Researcher: The target is a KTSC domain-containing protein from Burkholderiales, possibly just one domain of it, and the binder is a 92-residue minibinder.

Target sequence: MQASSAVTGPDASPISALPMQRHTVASSSLRSVGYDPSHQLLEVEFATGRVYRYEDVPQEAYDELLAADSLGRHFNARVRDRYPTEEVTPARSSRRRR

Starting design: MSEKERRLARAAKRVARAWEELARLDPSFQTNVDAFYWAARQVRAGKMSAEEARQFRDEMPDPEGGVPSKEAARNVRIEHRKFSRAVDELLQ

In silico complex, binder last:
């Protein structure tokens, strides 16, 4: 009866593996952003092509980001250091060992 | 590429190198390193207008409280000022 206890949560999938849609934004340093209100996840693609997910981002913070005069400046001032974050890897390298 | 563009690209690379010190101590700063190397590449490729350079400068604030090294943050601020001057020269 205890076999599932080795799995974290019912889904066992890390939040970083969930697909998220992004839309292009008007910014010189950011390329696209996306938001998942059910999980309070903000996903940011930088102009470099690297992608990060920010956790525990309330809807109000996301709305303020989109409404800011400078989305990139607002992100750096109000988001980058305020929420847990992890870089998103498009595919897990362990899946490619075959 | 103009002389002003060459100076801007070099200034962007210097900012990136200064940010690397903070990023070594705290990887959350890596996005700042990447942004300034990207900006330098855009300038050298002729893909960044003077107005785009101004917007980029305005989007990239100085390091503030909570940094892992005050000396490294000071060096970033110094290089950011030089980068900002290079942007202003391109706008003139």
């Amino acid at each position: 009866m205890q076999a599932s206890s080795a799995v974290t949560g019912p889904d066992a999938s890390p939040i970083s593996a969930l697909p998220m849609q992004r839309h292009t934004v008007a910014s010189s340093s950011l390329r696209s952003v996306g938001y998942d209100p059910s999980h309070q996840l903000l996903e940011v693609e930088f102009a470099t092509g690297r992608v990060y997910r920010y956790e525990d981002v309330p809807q109000e913070a996301y709305d303020e980001l989109l409404a800011a005069d400078s989305l990139g400046r607002h992100f750096n001032a109000r988001v980058r250091d305020r929420y847990p974050t992890e870089e998103v890897t498009p595919a897990r390298s362990s899946r490619r060992r075959r | 590429m103009s002389e002003k563009e060459r100076r801007l690209a070099r200034a962007a690379k210097r900012v990136a190198r200064a940010w690397e010190e903070l990023a070594r101590l705290d990887p959350s700063f890596q996005t700042n390193v990447d942004a300034f190397y990207w900006a330098a590449r855009q300038v050298r490729a002729g893909k960044m207008s003077a107005e785009e350079a101004r917007q980029f400068r305005d989007e990239m604030p100085d390091p503030e409280g909570g940094v892992p090294s005050k000396e490294a943050a000071r060096n970033v601020r110094i290089e950011h000022r030089k980068f900002s001057r290079a942007v202003d020269e391109l706008l003139q």

How does this design sit on the target?

Modeller: It uses mainly its second and third helices. From helix 2, Phe29 lies against the target's Arg80, Thr31 meets Phe46 and Tyr52, Asp34 forms a salt bridge with Arg50, and Trp38 covers Ala47 and Thr48. From helix 3, Gln55, Phe56 and Glu59 gather at the target's serine loop, Ser27 to Ser29, while the backbone of Asp58 hydrogen-bonds to Arg73. Just beyond, the binder's Pro61 rests on Asn76. All the structures and binding effects we discuss are computed predictions, not laboratory measurements.

Researcher: What does F56L, in helix 3, do?

Modeller: It is predicted to impair binding severely. Phe56 lies against the target's Ser28 and Ser29, and with leucine the binder has no reliable placement. A flat ring may cover this loop better than a smaller, branched side chain. The starting design remains the parent, the one on which the next mutant is built.

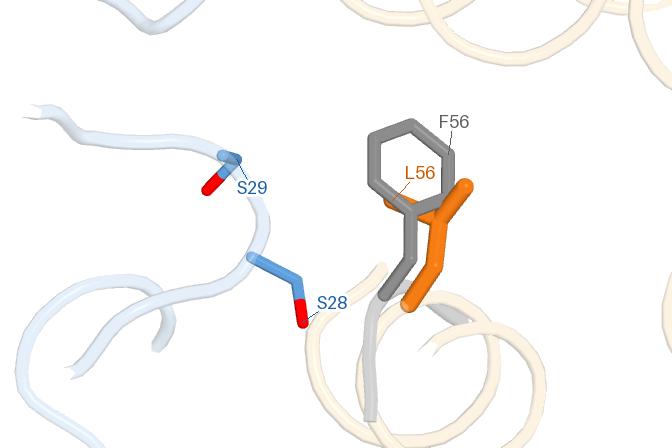
F56L laid onto the parent's pose, with the old side chain in gray, the new one in orange and the target's Ser28 and Ser29 in blue. In every panel, a dashed line is a polar contact in that particular model; some don't hold up in repeat predictions, and the text doesn't count them.

Researcher: And P27K, in helix 2?

Modeller: This mutant is predicted to bind more tightly. Neither proline nor lysine holds a steady contact with the target here, so contacts don't explain the gain. Lysine might suit the helix better, since it restores the backbone NH that proline lacks, or its charge might help. P27K is carried forward.

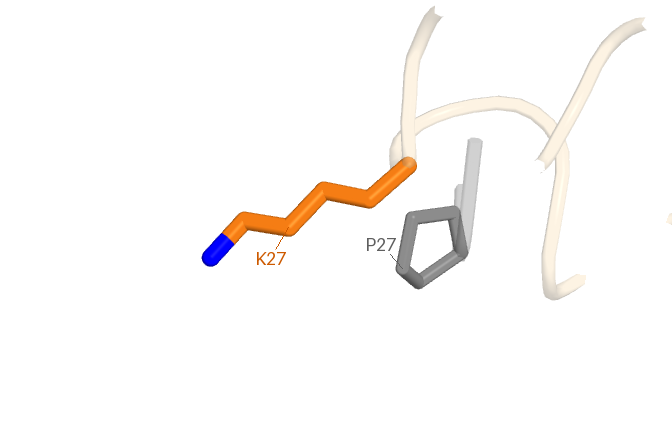
P27K, with no target residue near enough to be drawn.

Researcher: How does Q55R fare in helix 3?

Modeller: The calculation strongly disfavors it. In the current parent, Gln55 only grazes the target's Ser28, yet arginine leaves the binding mode uncertain. So light a contact hardly accounts for that, though a longer, positive side chain may be hard to accommodate beside the loop. Gln55 stays.

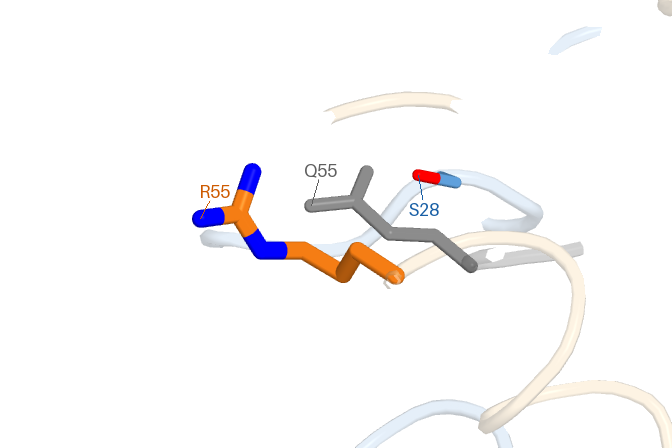
Q55R beside the target's Ser28.

Researcher: What about E59L, a turn further along?

Modeller: It is predicted to be very harmful. Glu59 hydrogen-bonds to the target's Ser27 and Ser29 and to the backbone of Ser28 and Ser29. It also sits against Gly72, and its own backbone bonds to Asn76. The leucine mutant cannot be docked with confidence, probably because a hydrocarbon side chain offers the loop's polar groups no partner. The parent keeps glutamate.

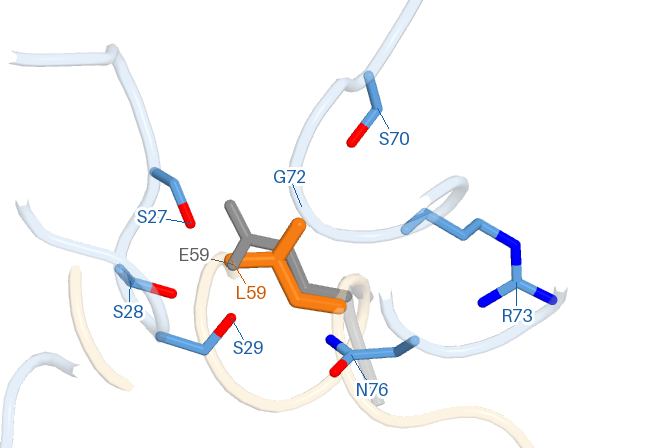
E59L overlaid on the parent's pose, among target residues including Ser27, Ser28, Ser29 and Asn76.

Researcher: Back in helix 2, what happens with W38L?

Modeller: The mutant is predicted to bind far more weakly. Trp38 rests on Ala47 and Thr48 in a target loop, and no dependable complex emerges with leucine. Leucine is hydrophobic too, but it likely lacks the breadth to cover that patch, so the substitution is dropped.

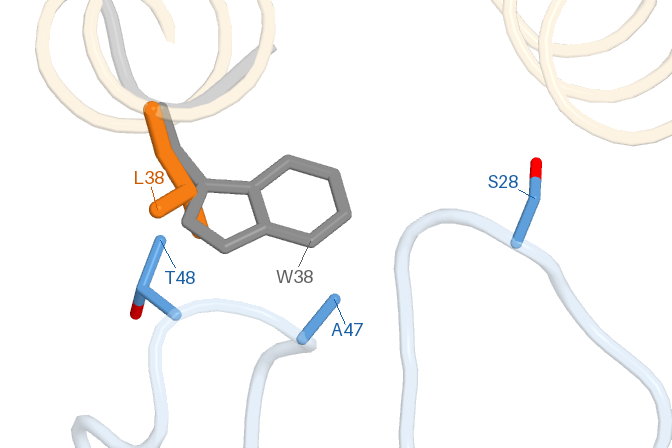
W38L placed on the parent's pose near the target's Ser28, Ala47 and Thr48.

Researcher: What is the prediction for D58S, in helix 3?

Modeller: It is predicted to improve binding greatly. Aspartate and serine both hydrogen-bond to the target's Arg73 through their backbone, so the contacts leave the gain unexplained. One possibility is that a small, neutral side chain costs less to pull away from water, or eases repulsion with the binder's neighboring Glu59. The parent is now P27K/D58S.

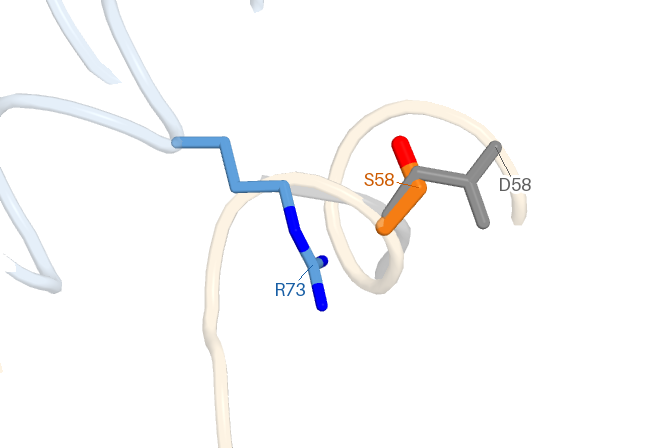
D58S next to the target's Arg73.

Researcher: How does E59H do on that parent?

Modeller: It is heavily disfavored by the calculation. Glutamate's hydrogen bonds to the target's serine loop give way to an unsettled placement. Histidine can form hydrogen bonds, but its mostly neutral ring presumably cannot match the charge and geometry of a carboxylate. The parent is unchanged.

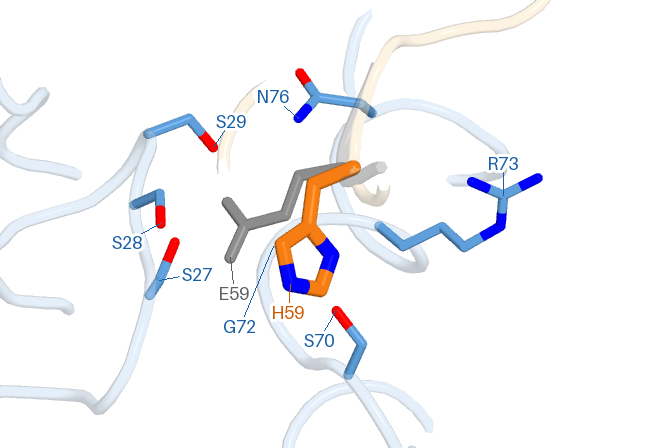
E59H superimposed on the parent's pose, with the target's serine loop, Gly72 and Asn76.

Researcher: And E59Q?

Modeller: Much weaker binding is predicted. Glutamine has nearly the shape of glutamate, yet the binder no longer has a clear seat on the serine loop. The amide removes the charge and turns one acceptor oxygen into a donor, which suggests that the target's hydroxyls and backbone NH groups need the full carboxylate. Glu59 is retained.

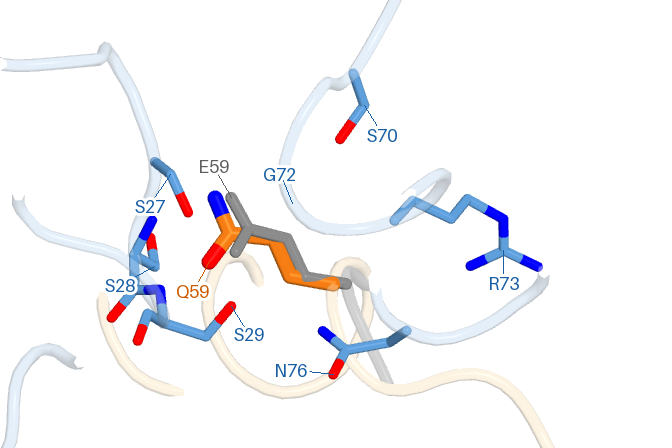
E59Q laid onto the parent's pose, facing the target's Ser27, Ser28 and Ser29.

Researcher: What does D34N do in helix 2?

Modeller: It is predicted to be highly harmful. Asp34 makes a salt bridge with Arg50, on a target strand, and with asparagine the model finds no trustworthy arrangement. The side chains are similar in size, so the lost charge is the likely cause. Asp34 stays.

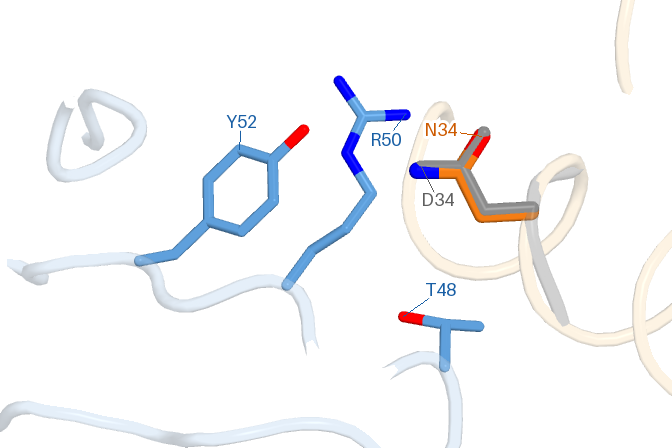
D34N set on the parent's pose beside the target's Thr48, Arg50 and Tyr52.

Researcher: How about W38S?

Modeller: This is predicted to impair binding sharply. Where tryptophan covers the target's Ala47 and Thr48, serine yields no convincing complex. Such a small, polar side chain probably leaves most of that surface bare, and it is not kept.

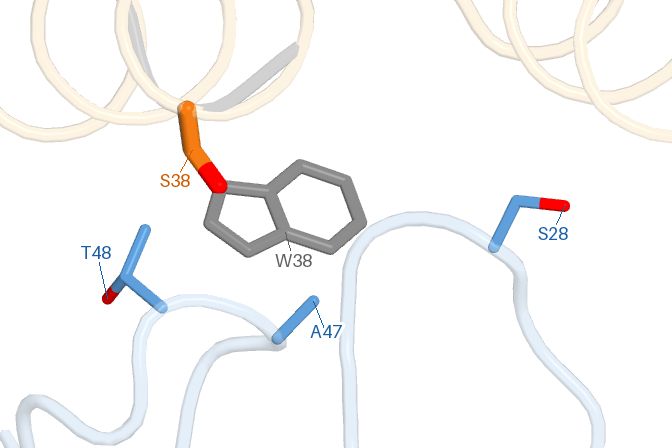
W38S overlaid on the parent's pose, with the target's Ser28, Ala47 and Thr48.

Researcher: What comes of F56N?

Modeller: The calculation disfavors it by a wide margin. Phenylalanine leans on the target's Ser28 and Ser29, whereas the asparagine mutant has no well-defined position. Although serines could pair with an amide, this result and F56L together suggest that the ring's broad surface is what counts. Phe56 remains.

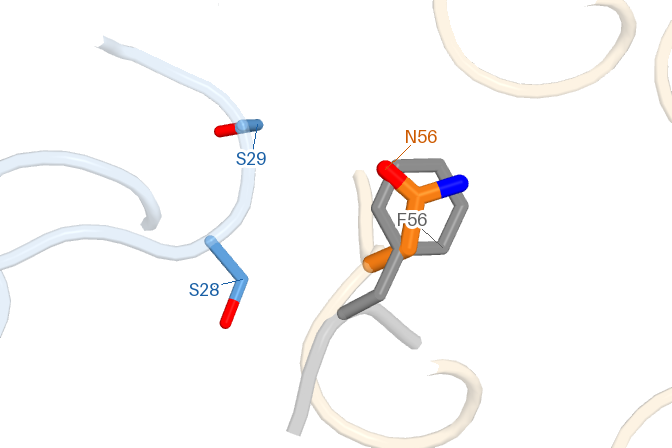
F56N placed on the parent's pose by the target's Ser28 and Ser29.

Researcher: And T31K, in helix 2?

Modeller: That mutant is predicted to bind much more weakly. Thr31 nestles against Phe46 and Tyr52 on the target's strands, and lysine leaves the docking in doubt. A long, charged side chain probably fits poorly against these aromatics, so the parent keeps threonine.

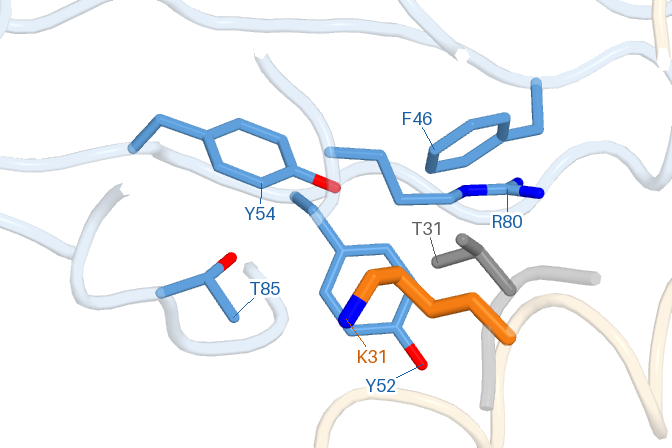
T31K with the target's Phe46, Tyr52, Tyr54, Arg80 and Thr85.

Researcher: What does the calculation make of W38M?

Modeller: It strongly disfavors the substitution. Tryptophan's contact with the target's Ala47 and Thr48 is again replaced by an unreliable fit. Flexible methionine joins leucine and serine in failing to stand in, which points to a need for the large, flat indole. Trp38 stays.

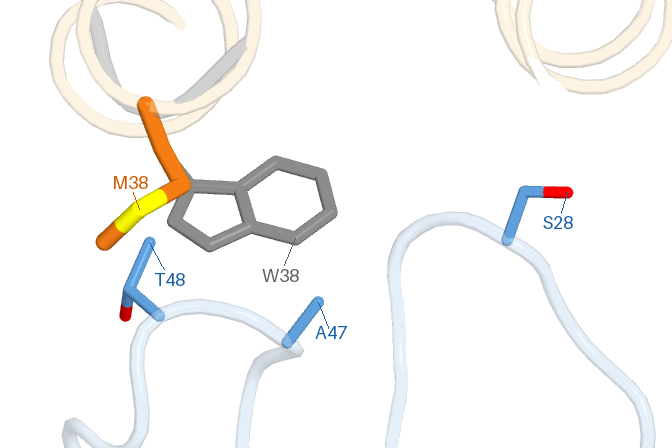
W38M superimposed on the parent's pose near the target's Ser28, Ala47 and Thr48.

Researcher: What about A35L, in the same helix?

Modeller: It is predicted to be very helpful. Ala35 only brushes the target's Thr48, while leucine settles against Ser29, Phe46 and Thr48. The larger nonpolar side chain appears to fill spare room between two target loops and the aromatic ring. The parent becomes P27K/A35L/D58S.

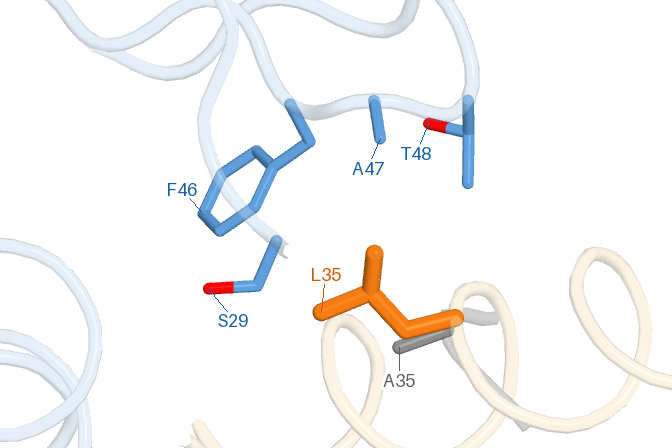
A35L among the target's Ser29, Phe46, Ala47 and Thr48.

Researcher: How does N32G, a turn earlier, compare with that parent?

Modeller: It is predicted to bind far more weakly. In the parent, Asn32 lies against the target's Arg80, which glycine scarcely reaches. The binder's Ser28 also loses its contact with the target's Asp81, and the binder's Phe29 comes off Arg80. Glycine removes a side chain and tends to loosen helices, so it may unsettle this whole stretch. Asn32 is kept.

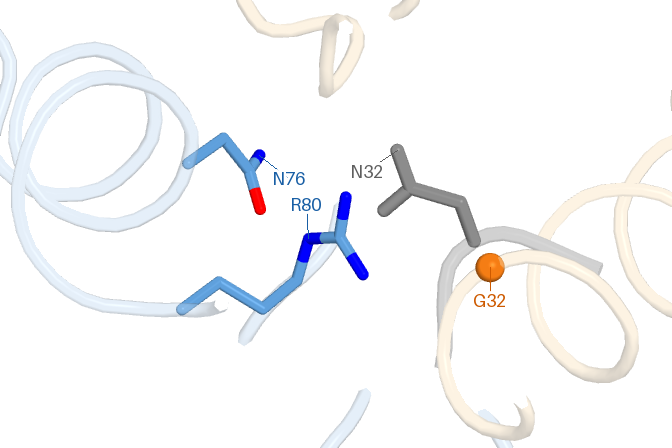
N32G beside the target's Asn76 and Arg80.

Researcher: What happens with T31E?

Modeller: It is predicted to be very harmful. Threonine's fit against the target's Phe46 and Tyr52 gives way to a complex the model cannot place securely. Since lysine is also disfavored, the trouble is probably length or burying a charge of either sign. Thr31 remains.

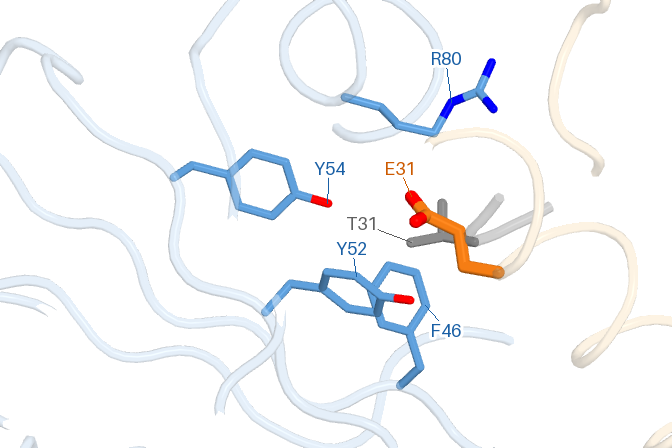
T31E with the target's Phe46, Tyr52, Tyr54 and Arg80.

Researcher: And E59Q, now on the parent that carries Leu35?

Modeller: Here too it is predicted to impair binding severely. Glu59 makes the same hydrogen bonds to the target's serine loop as before, and glutamine again gives no credible binding mode. The extra packing from Leu35 apparently cannot make up for the carboxylate, so the parent stands.

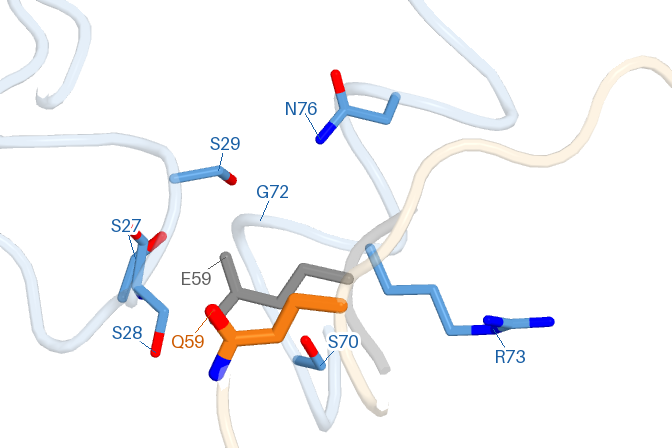
E59Q laid onto the pose of the Leu35 parent, with the target's serine loop, Gly72 and Asn76.

Researcher: Which design is best overall?

Modeller: P27K/A35L/D58S, which is predicted to bind much more tightly than the starting design and has a confidently modelled interface.

Final sequence: MSEKERRLARAAKRVARAWEELARLDKSFQTNVDLFYWAARQVRAGKMSAEEARQFRSEMPDPEGGVPSKEAARNVRIEHRKFSRAVDELLQ

In this complex, the binder's Lys27 forms a salt bridge with the target's Glu86. That contact is not steady in the P27K mutant alone, so it cannot be assumed to explain the original gain.

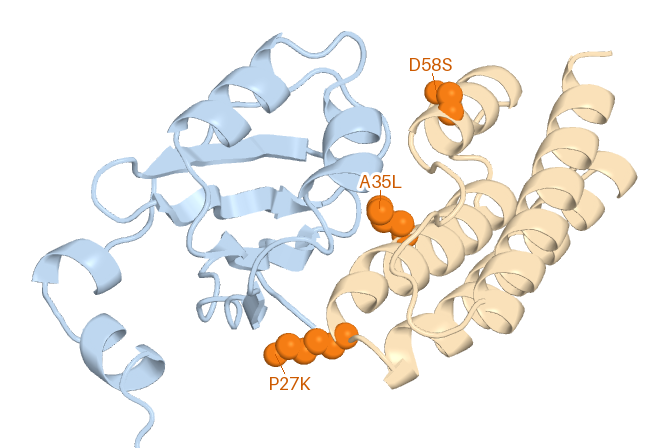
The whole final complex, with the target in pale blue, the binder in pale orange and the side chains that differ from the start as orange spheres.

Researcher: So what does this target want from a binder?

Modeller: The predictions favor carboxylates as anchors: Glu59 at the target's serine loop and Asp34 opposite its Arg50. Around them they favor broad aromatic rings, with Trp38 over the target's Ala47 and Thr48, and Phe56 against its Ser28. The target's Phe46 suits compact or nonpolar partners, namely Thr31, which also meets Tyr52, and Leu35, which reaches Ser29 and Thr48. The binder's Asn32 appears to help hold its stretch of helix against the target's Arg80 and Asp81. Serine at binder position 58 and lysine at 27 are favored too, for less certain reasons.

The calculations advise against neutralizing either anchor, even with the matching amide, and against trading the aromatics at 38 and 56 for smaller side chains. They also disfavor long, charged residues at 31, glycine at 32 and arginine at 55. What they favor is keeping the anchors and rings while adding nonpolar bulk where there appears to be room, as at position 35.